Fitting a nanobody to a strand and helix of acylphosphatase

A protein surface made of an exposed beta strand and a neighbouring helix poses two chemical problems. The strand offers backbone groups that need precisely aligned hydrogen-bond partners, while the helix presents polar and charged side chains whose shapes and charges must both be accommodated. Here the surface belonged to an acylphosphatase from Microbacteriaceae, and the binder was a nanobody of 124 residues. All structures and effects on binding were computed, and none was measured.

Target sequence: MKRVHIIVTGTVQGVGFRYATKAEAERLGVTGWVRNVGSDRVEAEVQGDDDRVDEMQRWLQHGPPYAAVERINVGDAAIVDGEERFRILRTE

Starting nanobody sequence: QVQLVESGGGLVQPGGSLRLSCAASGFTFSSYNMAWFRQAPGKEREGVSWLSAKNGIETYVDSVKDRFTISRHNANNTVYLQMNMLKPEDTAIYYCAATNKPRFFGKASEFQYWGQGTQVTVSS

Here is the predicted structure of the unmutated complex.
Amino acid sequence: MKRVHIIVTGTVQGVGFRYATKAEAERLGVTGWVRNVGSDRVEAEVQGDDDRVDEMQRWLQHGPPYAAVERINVGDAAIVDGEERFRILRTE
Amino acid sequence: QVQLVESGGGLVQPGGSLRLSCAASGFTFSSYNMAWFRQAPGKEREGVSWLSAKNGIETYVDSVKDRFTISRHNANNTVYLQMNMLKPEDTAIYYCAATNKPRFFGKASEFQYWGQGTQVTVSS
């Protein structure tokens, strides 16, 4: 089990990125959250089985149709005990 | 014969800058994803930054965010890592790596070809 922090920069807002991220996270059985940041970024934390988190991270490199990812920042994050859902958070 | 040859490492003071280069040969450079990894003493080799050949997406680990910039020059078969605001924790052997896998996240197991490494030491 691991948790990762990801920032995706580019044409990634206004293209359904957050909704698509939640749908993919639920399909993979990972937990965490996603939100818009500023005008050009989507930020997420993703937690679950290592292989599932890797697959979620792979998906985030492309996002939904019409997204244009330019840059990604990735890091480790501390495990959140008892996290059972993937949520969309308010824009920062 | 695939070769990746790193250069540009050295000793630098905290806050300083270095530019690493990796000269590639023996494969179609423009179709390969390129990455920089590093290995500090007593630690596992970790991805630092990687660059997708297909769409040009640059990925950086959080610890080097806004300090390091990856780039490639296809005409010269060379990938670069510009390292600014260097810290003692950046001290490591830096490795250039290449893969033609269509999907990757900068894990060492995803990379087919490796250079021998260049030492970067950040110390007062």

Residues are numbered sequentially along each chain, without an antibody numbering scheme. In the starting model, binder residues 57 to 62, from CDR2 and the adjoining framework, ran alongside target residues 69 to 75. The binder's CDR3 lay against the target helix bearing Asp54 and Arg58. Each variant carried one mutation in the binder and was compared with the parent sequence, meaning the best design up to that point.

The Glu58 to Tyr form of the binder was predicted to grip the target far less tightly. In the parent, this CDR2 residue made backbone-to-backbone hydrogen bonds with target Glu70 and Ile72. Tyrosine has the same backbone groups, yet the variant could not be placed reliably on the target, so those bonds alone did not explain the loss.

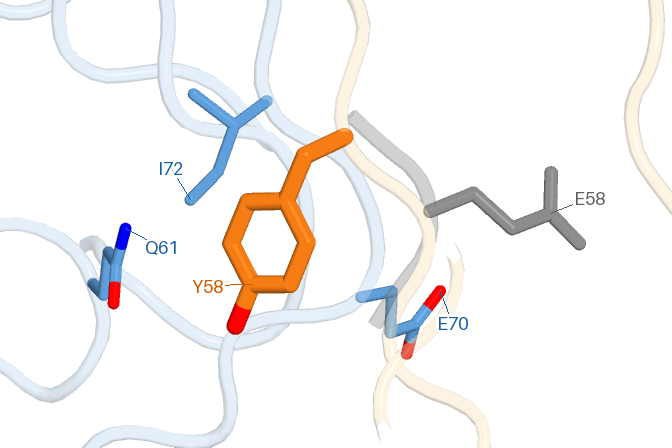
Glu58 to Tyr, overlaid on the parent pose near target Gln61, Glu70 and Ile72, with the old side chain gray, the new one orange and target residues blue. The close-ups each come from a single predicted structure, whose polar contacts are dashed; the discussion ignores those that don't recur across predictions.

The Phe104 to Pro variant probably bound worse, according to the model. Phe104, in CDR3, had only grazed target Gln61, and proline made no consistent contact. Binder Phe105 gained Gln61 but lost Asp54, and binder Trp50 lost Val74. Proline restricts the backbone and may have reshaped the loop.

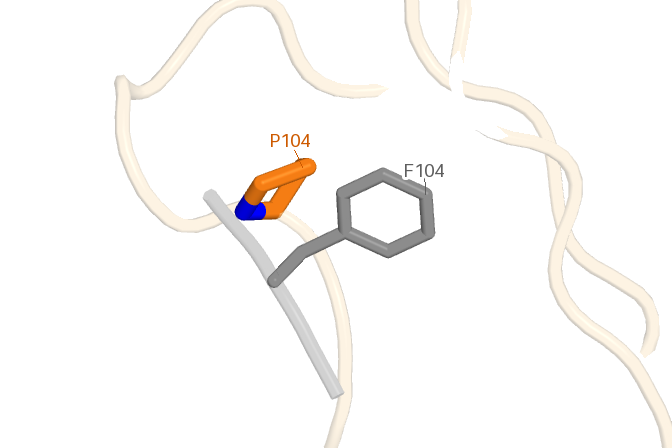
Phe104 to Pro, with no target residue close enough to be drawn.

Lys107 to Arg, compared with the parent sequence, was predicted to enhance affinity. Both side chains reached from CDR3 to form a salt bridge with target Asp54, and both lay near the like charge of target Lys2. The contacts therefore did not explain the gain, although arginine's flat guanidinium group may pair better with a carboxylate. Arg107 was carried forward.

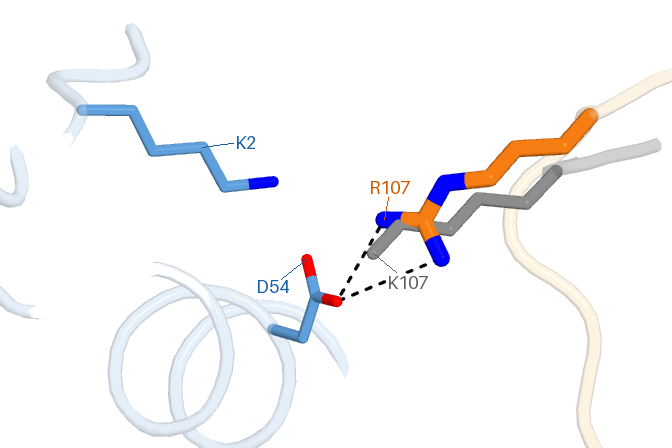
Lys107 to Arg beside target Lys2 and Asp54.

Following mutation of Phe105 to Leu, the target was expected to be bound much better. Leucine rested against the same helix residues as phenylalanine had in this parent, namely Asp54, Gln57 and Arg58, and binder Arg103 gained a hydrogen bond involving the backbone with target Arg58. A smaller aliphatic group plausibly let CDR3 settle more comfortably on the helix. Leu105 joined the parent sequence.

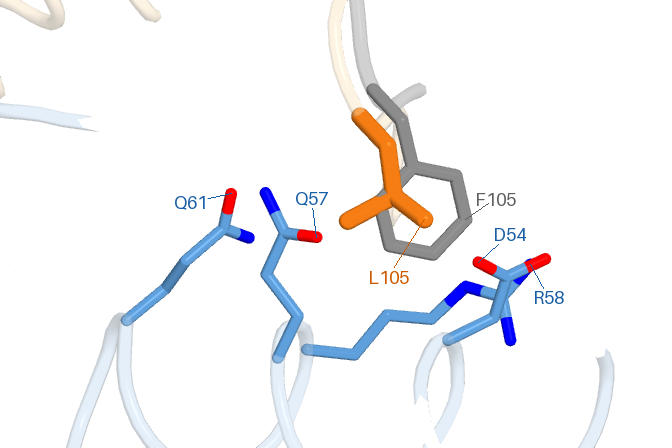
Phe105 to Leu beside target Asp54, Gln57, Arg58 and Gln61.

The Glu58 to Gly form had a far weaker predicted grip. The pairing with target Glu70 and Ile72 gave way to an uncertain placement of the binder. Glycine adds flexibility and generally suits beta strands poorly, but the similar result with tyrosine suggested that glutamate itself contributed something.

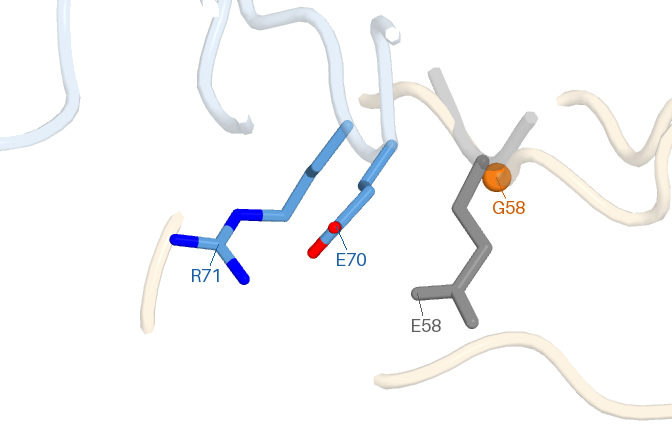
Glu58 to Gly, overlaid on the parent pose near target Glu70 and Arg71.

The Phe104 to Tyr variant bound about equally well in the calculation. A marginal contact with target Gln61 became a backbone hydrogen bond, while binder Arg103 lost its hydrogen bond to target Arg58. The two changes may have offset each other, and Phe104 stayed.

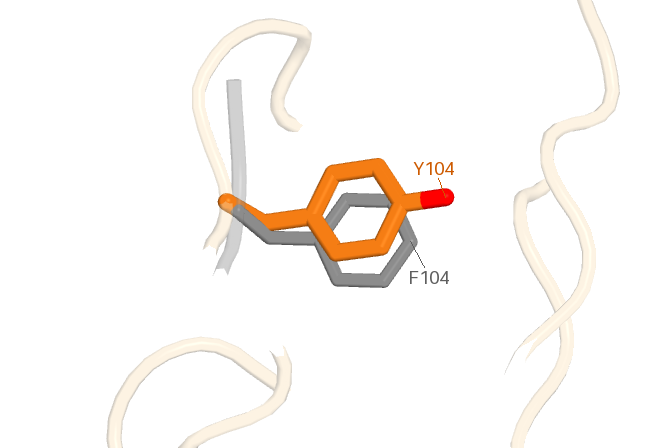
Phe104 to Tyr, with no target residue near enough to appear.

Leu105 to Ile was predicted to preserve affinity. Isoleucine covered the same target residues, Asp54, Gln57 and Arg58, so the patch apparently accepted either branching pattern in a side chain of this size. The parent kept leucine.

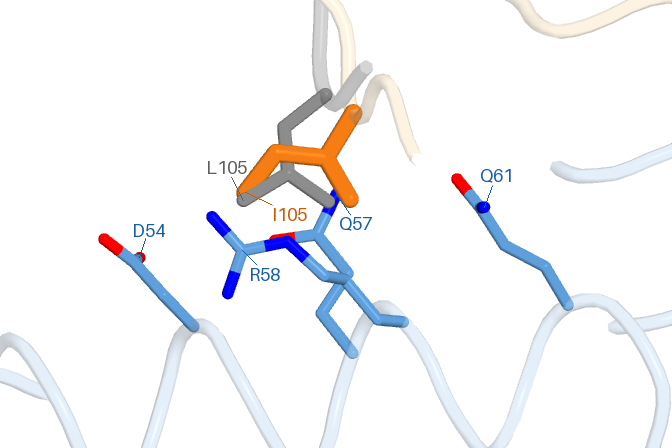
Leu105 to Ile beside target Asp54, Gln57, Arg58 and Gln61.

After mutation of Leu105 to Tyr, the target was expected to be bound much worse. Tyrosine still lay against target Asp54 and Arg58 but lost Gln57, and the hydrogen bond from binder Arg103 to Arg58 disappeared. That bond had also been absent with phenylalanine here, which suggested that an aromatic ring was too bulky for the best loop arrangement.

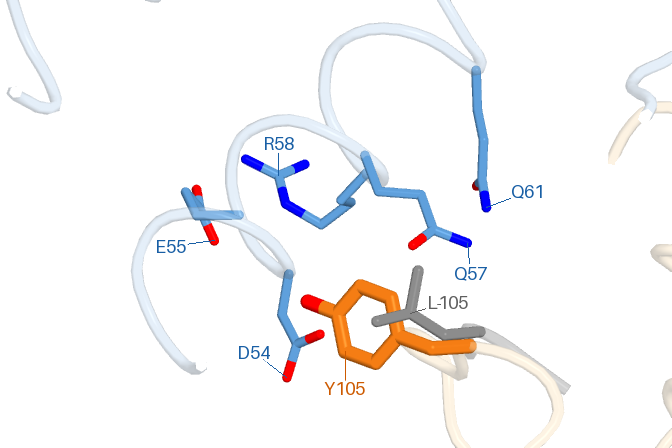
Leu105 to Tyr beside target Asp54, Glu55, Gln57, Arg58 and Gln61.

The Arg107 to Tyr form was modelled as holding the target far less tightly. Tyrosine could not replace the salt bridge to target Asp54, and no dependable pose emerged. Any relief from the repulsion of target Lys2 seemed too small to compensate.

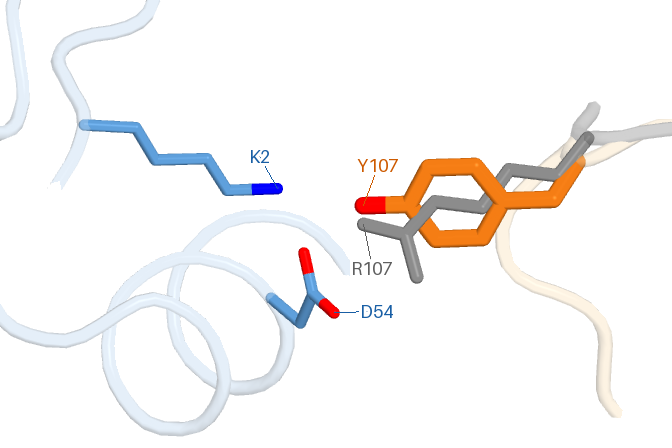
Arg107 to Tyr, overlaid on the parent pose near target Lys2 and Asp54.

The Asn55 to His variant was computed to bind much worse. Asn55, in CDR2, had brushed target His62, whereas histidine lay against Lys2 in a shifted pose. Binder Asp62 lost target Gly75, and binder Arg103 lost both a salt bridge to target Glu55 and its hydrogen bond to Arg58. Why such a peripheral mutation moved the binder was unclear.

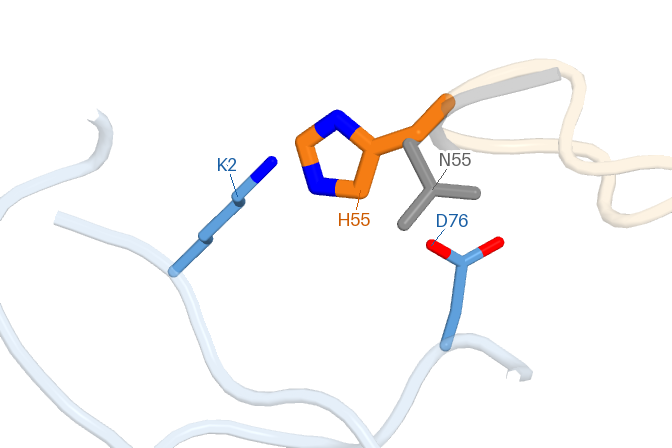
Asn55 to His near target Lys2 and Asp76, with the parent binder overlaid on the new pose.

Glu58 to Trp, relative to the parent sequence, was predicted to reduce affinity sharply. The model no longer settled on a pose to replace the one paired with target Glu70 and Ile72. Since both removing and enlarging the side chain had been costly, size alone was an unlikely explanation, and glutamate's charge may have mattered.

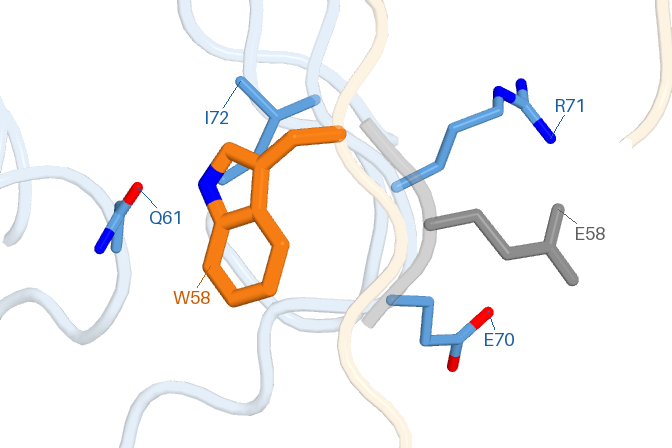
Glu58 to Trp, overlaid on the parent pose near target Gln61, Glu70, Arg71 and Ile72.

With Arg107 changed to Phe, much poorer binding was expected. The salt bridge to target Asp54 was again impossible, and the binder's placement was again uncertain. Two cations had worked here and two aromatic residues had not, pointing to a need for positive charge.

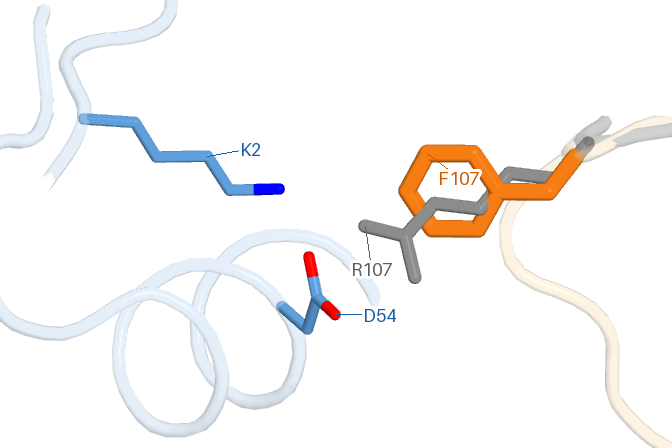
Arg107 to Phe, overlaid on the parent pose near target Lys2 and Asp54.

The Phe104 to Asp form gripped far less tightly in the prediction, and it had no reliable pose. Phenylalanine's slight contact with target Gln61 could hardly account for this. An aromatic ring, which tyrosine kept and proline and aspartate lacked, may have supported the loop's shape, and a new negative charge may also have suited the partly acidic helix poorly.

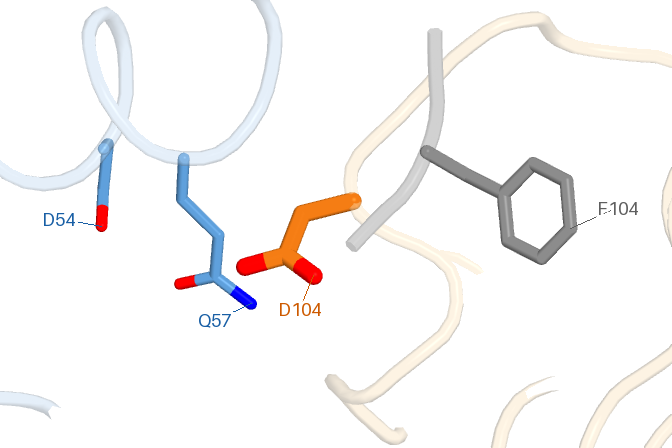
Phe104 to Asp, overlaid on the parent pose near target Asp54 and Gln57.

The Trp50 to Arg variant probably bound much worse, as modelled. Tryptophan, in CDR2, had covered target Val74, while the arginine variant found no convincing position. A charged, flexible side chain was presumably a poor substitute for a broad ring against valine's methyl groups.

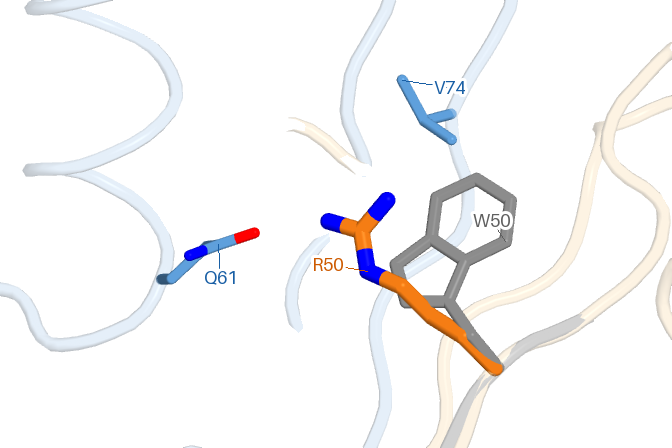
Trp50 to Arg, overlaid on the parent pose near target Gln61 and Val74.

Glu58 to Tyr, now made in the parent carrying Leu105 and Arg107, was predicted to lower affinity greatly. As before, the pairing with target Glu70 and Ile72 gave way to an unreliable pose. The gains in CDR3 did not rescue this mutation.

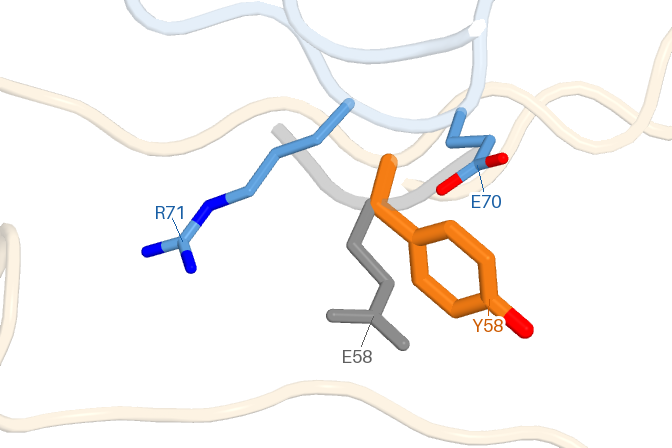
Glu58 to Tyr beside target Glu70 and Arg71.

Following mutation of Ile57 to Phe, the target was expected to be held much more weakly. The CDR2 isoleucine had nestled against target Val69 and Ile72. Phenylalanine kept both and added Gln61 and Glu70, but binder Arg103 lost its bonds to target Glu55 and Arg58. The larger ring may have gained local contact at the expense of the fit of CDR3.

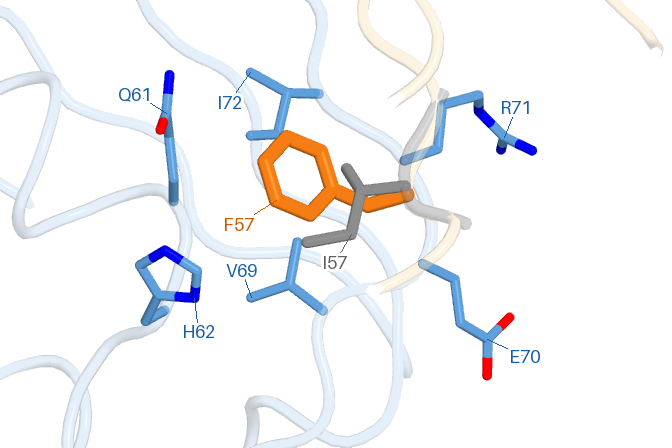
Ile57 to Phe beside target Gln61, His62, Val69, Glu70, Arg71 and Ile72.

The Arg103 to Gln form was predicted to grip more tightly. In CDR3, arginine had formed a salt bridge with target Glu55 and a backbone hydrogen bond with target Arg58, but it had also packed against the like charge of Arg58. Glutamine kept only the packing. Removing the repulsion apparently outweighed both lost bonds, which also cautioned against blaming earlier declines on those bonds alone. Gln103 was carried forward.

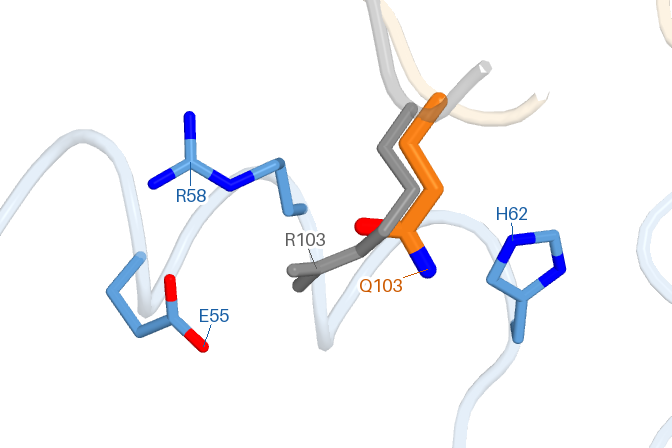
Arg103 to Gln beside target Glu55, Arg58 and His62.

The Gly56 to Ala variant had about the same computed binding as its parent. Both residues merely skimmed target Glu70 from CDR2, so the added methyl group seemed to find little to do. Glycine was retained.

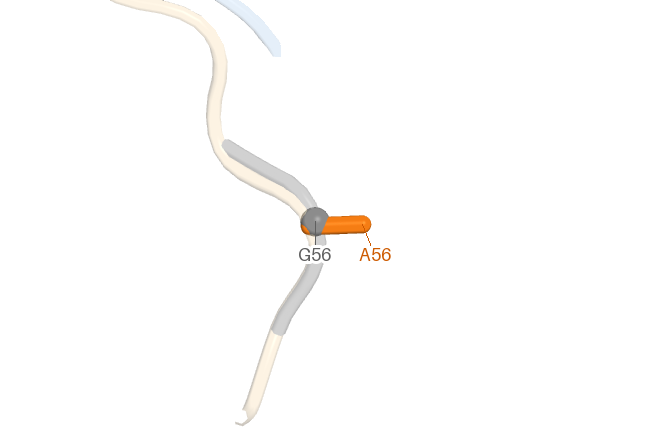
Gly56 to Ala, with no target residue within drawing distance.

Glu58 to Tyr, made in the parent containing Gln103, was predicted to reduce affinity steeply. This time a pose was obtained. Tyrosine kept the backbone hydrogen bond with target Ile72 but lost the one with Glu70, and binder Gln103 no longer rested on target Arg58. Glutamate may thus have helped align the strand, although the contacts did not show how.

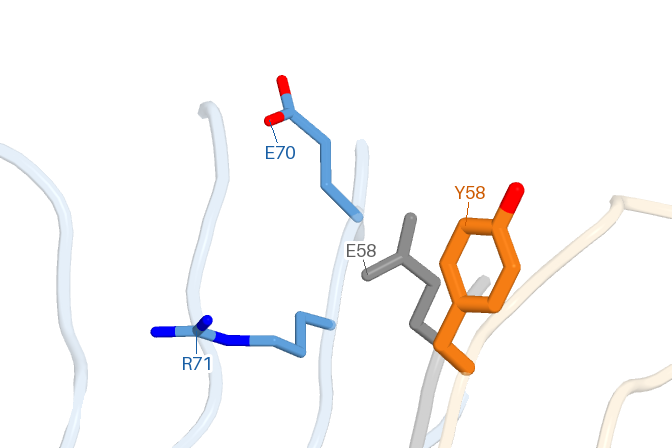
Glu58 to Tyr in the Gln103 parent, beside target Glu70 and Arg71.

The best design overall combined three CDR3 mutations: Arg103 to Gln, Phe105 to Leu and Lys107 to Arg. It was predicted to bind far better than the starting nanobody, through a confidently modelled interface.

Final nanobody sequence: QVQLVESGGGLVQPGGSLRLSCAASGFTFSSYNMAWFRQAPGKEREGVSWLSAKNGIETYVDSVKDRFTISRHNANNTVYLQMNMLKPEDTAIYYCAATNKPQFLGRASEFQYWGQGTQVTVSS

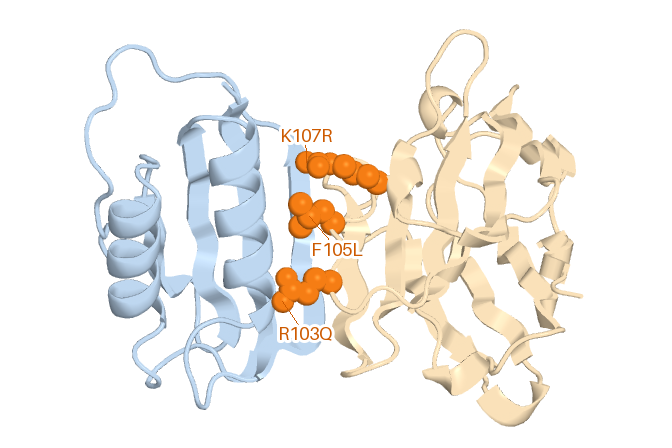
The final complex, with the target pale blue, the binder pale orange and the side chains that differ from the start shown as orange spheres.

Along the target's strand, the predictions favored backbone pairing of binder Glu58, Tyr60 and Asp62 with target Glu70, Ile72 and Val74. Glu58 tolerated none of the replacements tried. The pairing was flanked by nonpolar packing, with compact Ile57 on target Val69 and Ile72 and the broad ring of Trp50 on Val74. Binder Thr59, Tyr60, Asp62 and Lys65 also contacted target Ile72, Arg71, His5 and Asn73, respectively, but were never varied.

On the helix, the predictions favored a cation at binder position 107, preferably arginine, to pair with target Asp54. They also favored leucine or isoleucine at 105, an aromatic residue at 104, and neutral glutamine at 103 beside target Arg58. The choices they disfavored were aromatic rings at 57, 58, 105 and 107, glycine at 58, proline or aspartate at 104, arginine at 50 and histidine at 55. Well-fitted size and compatible charge appeared to matter more on this surface than additional contacts.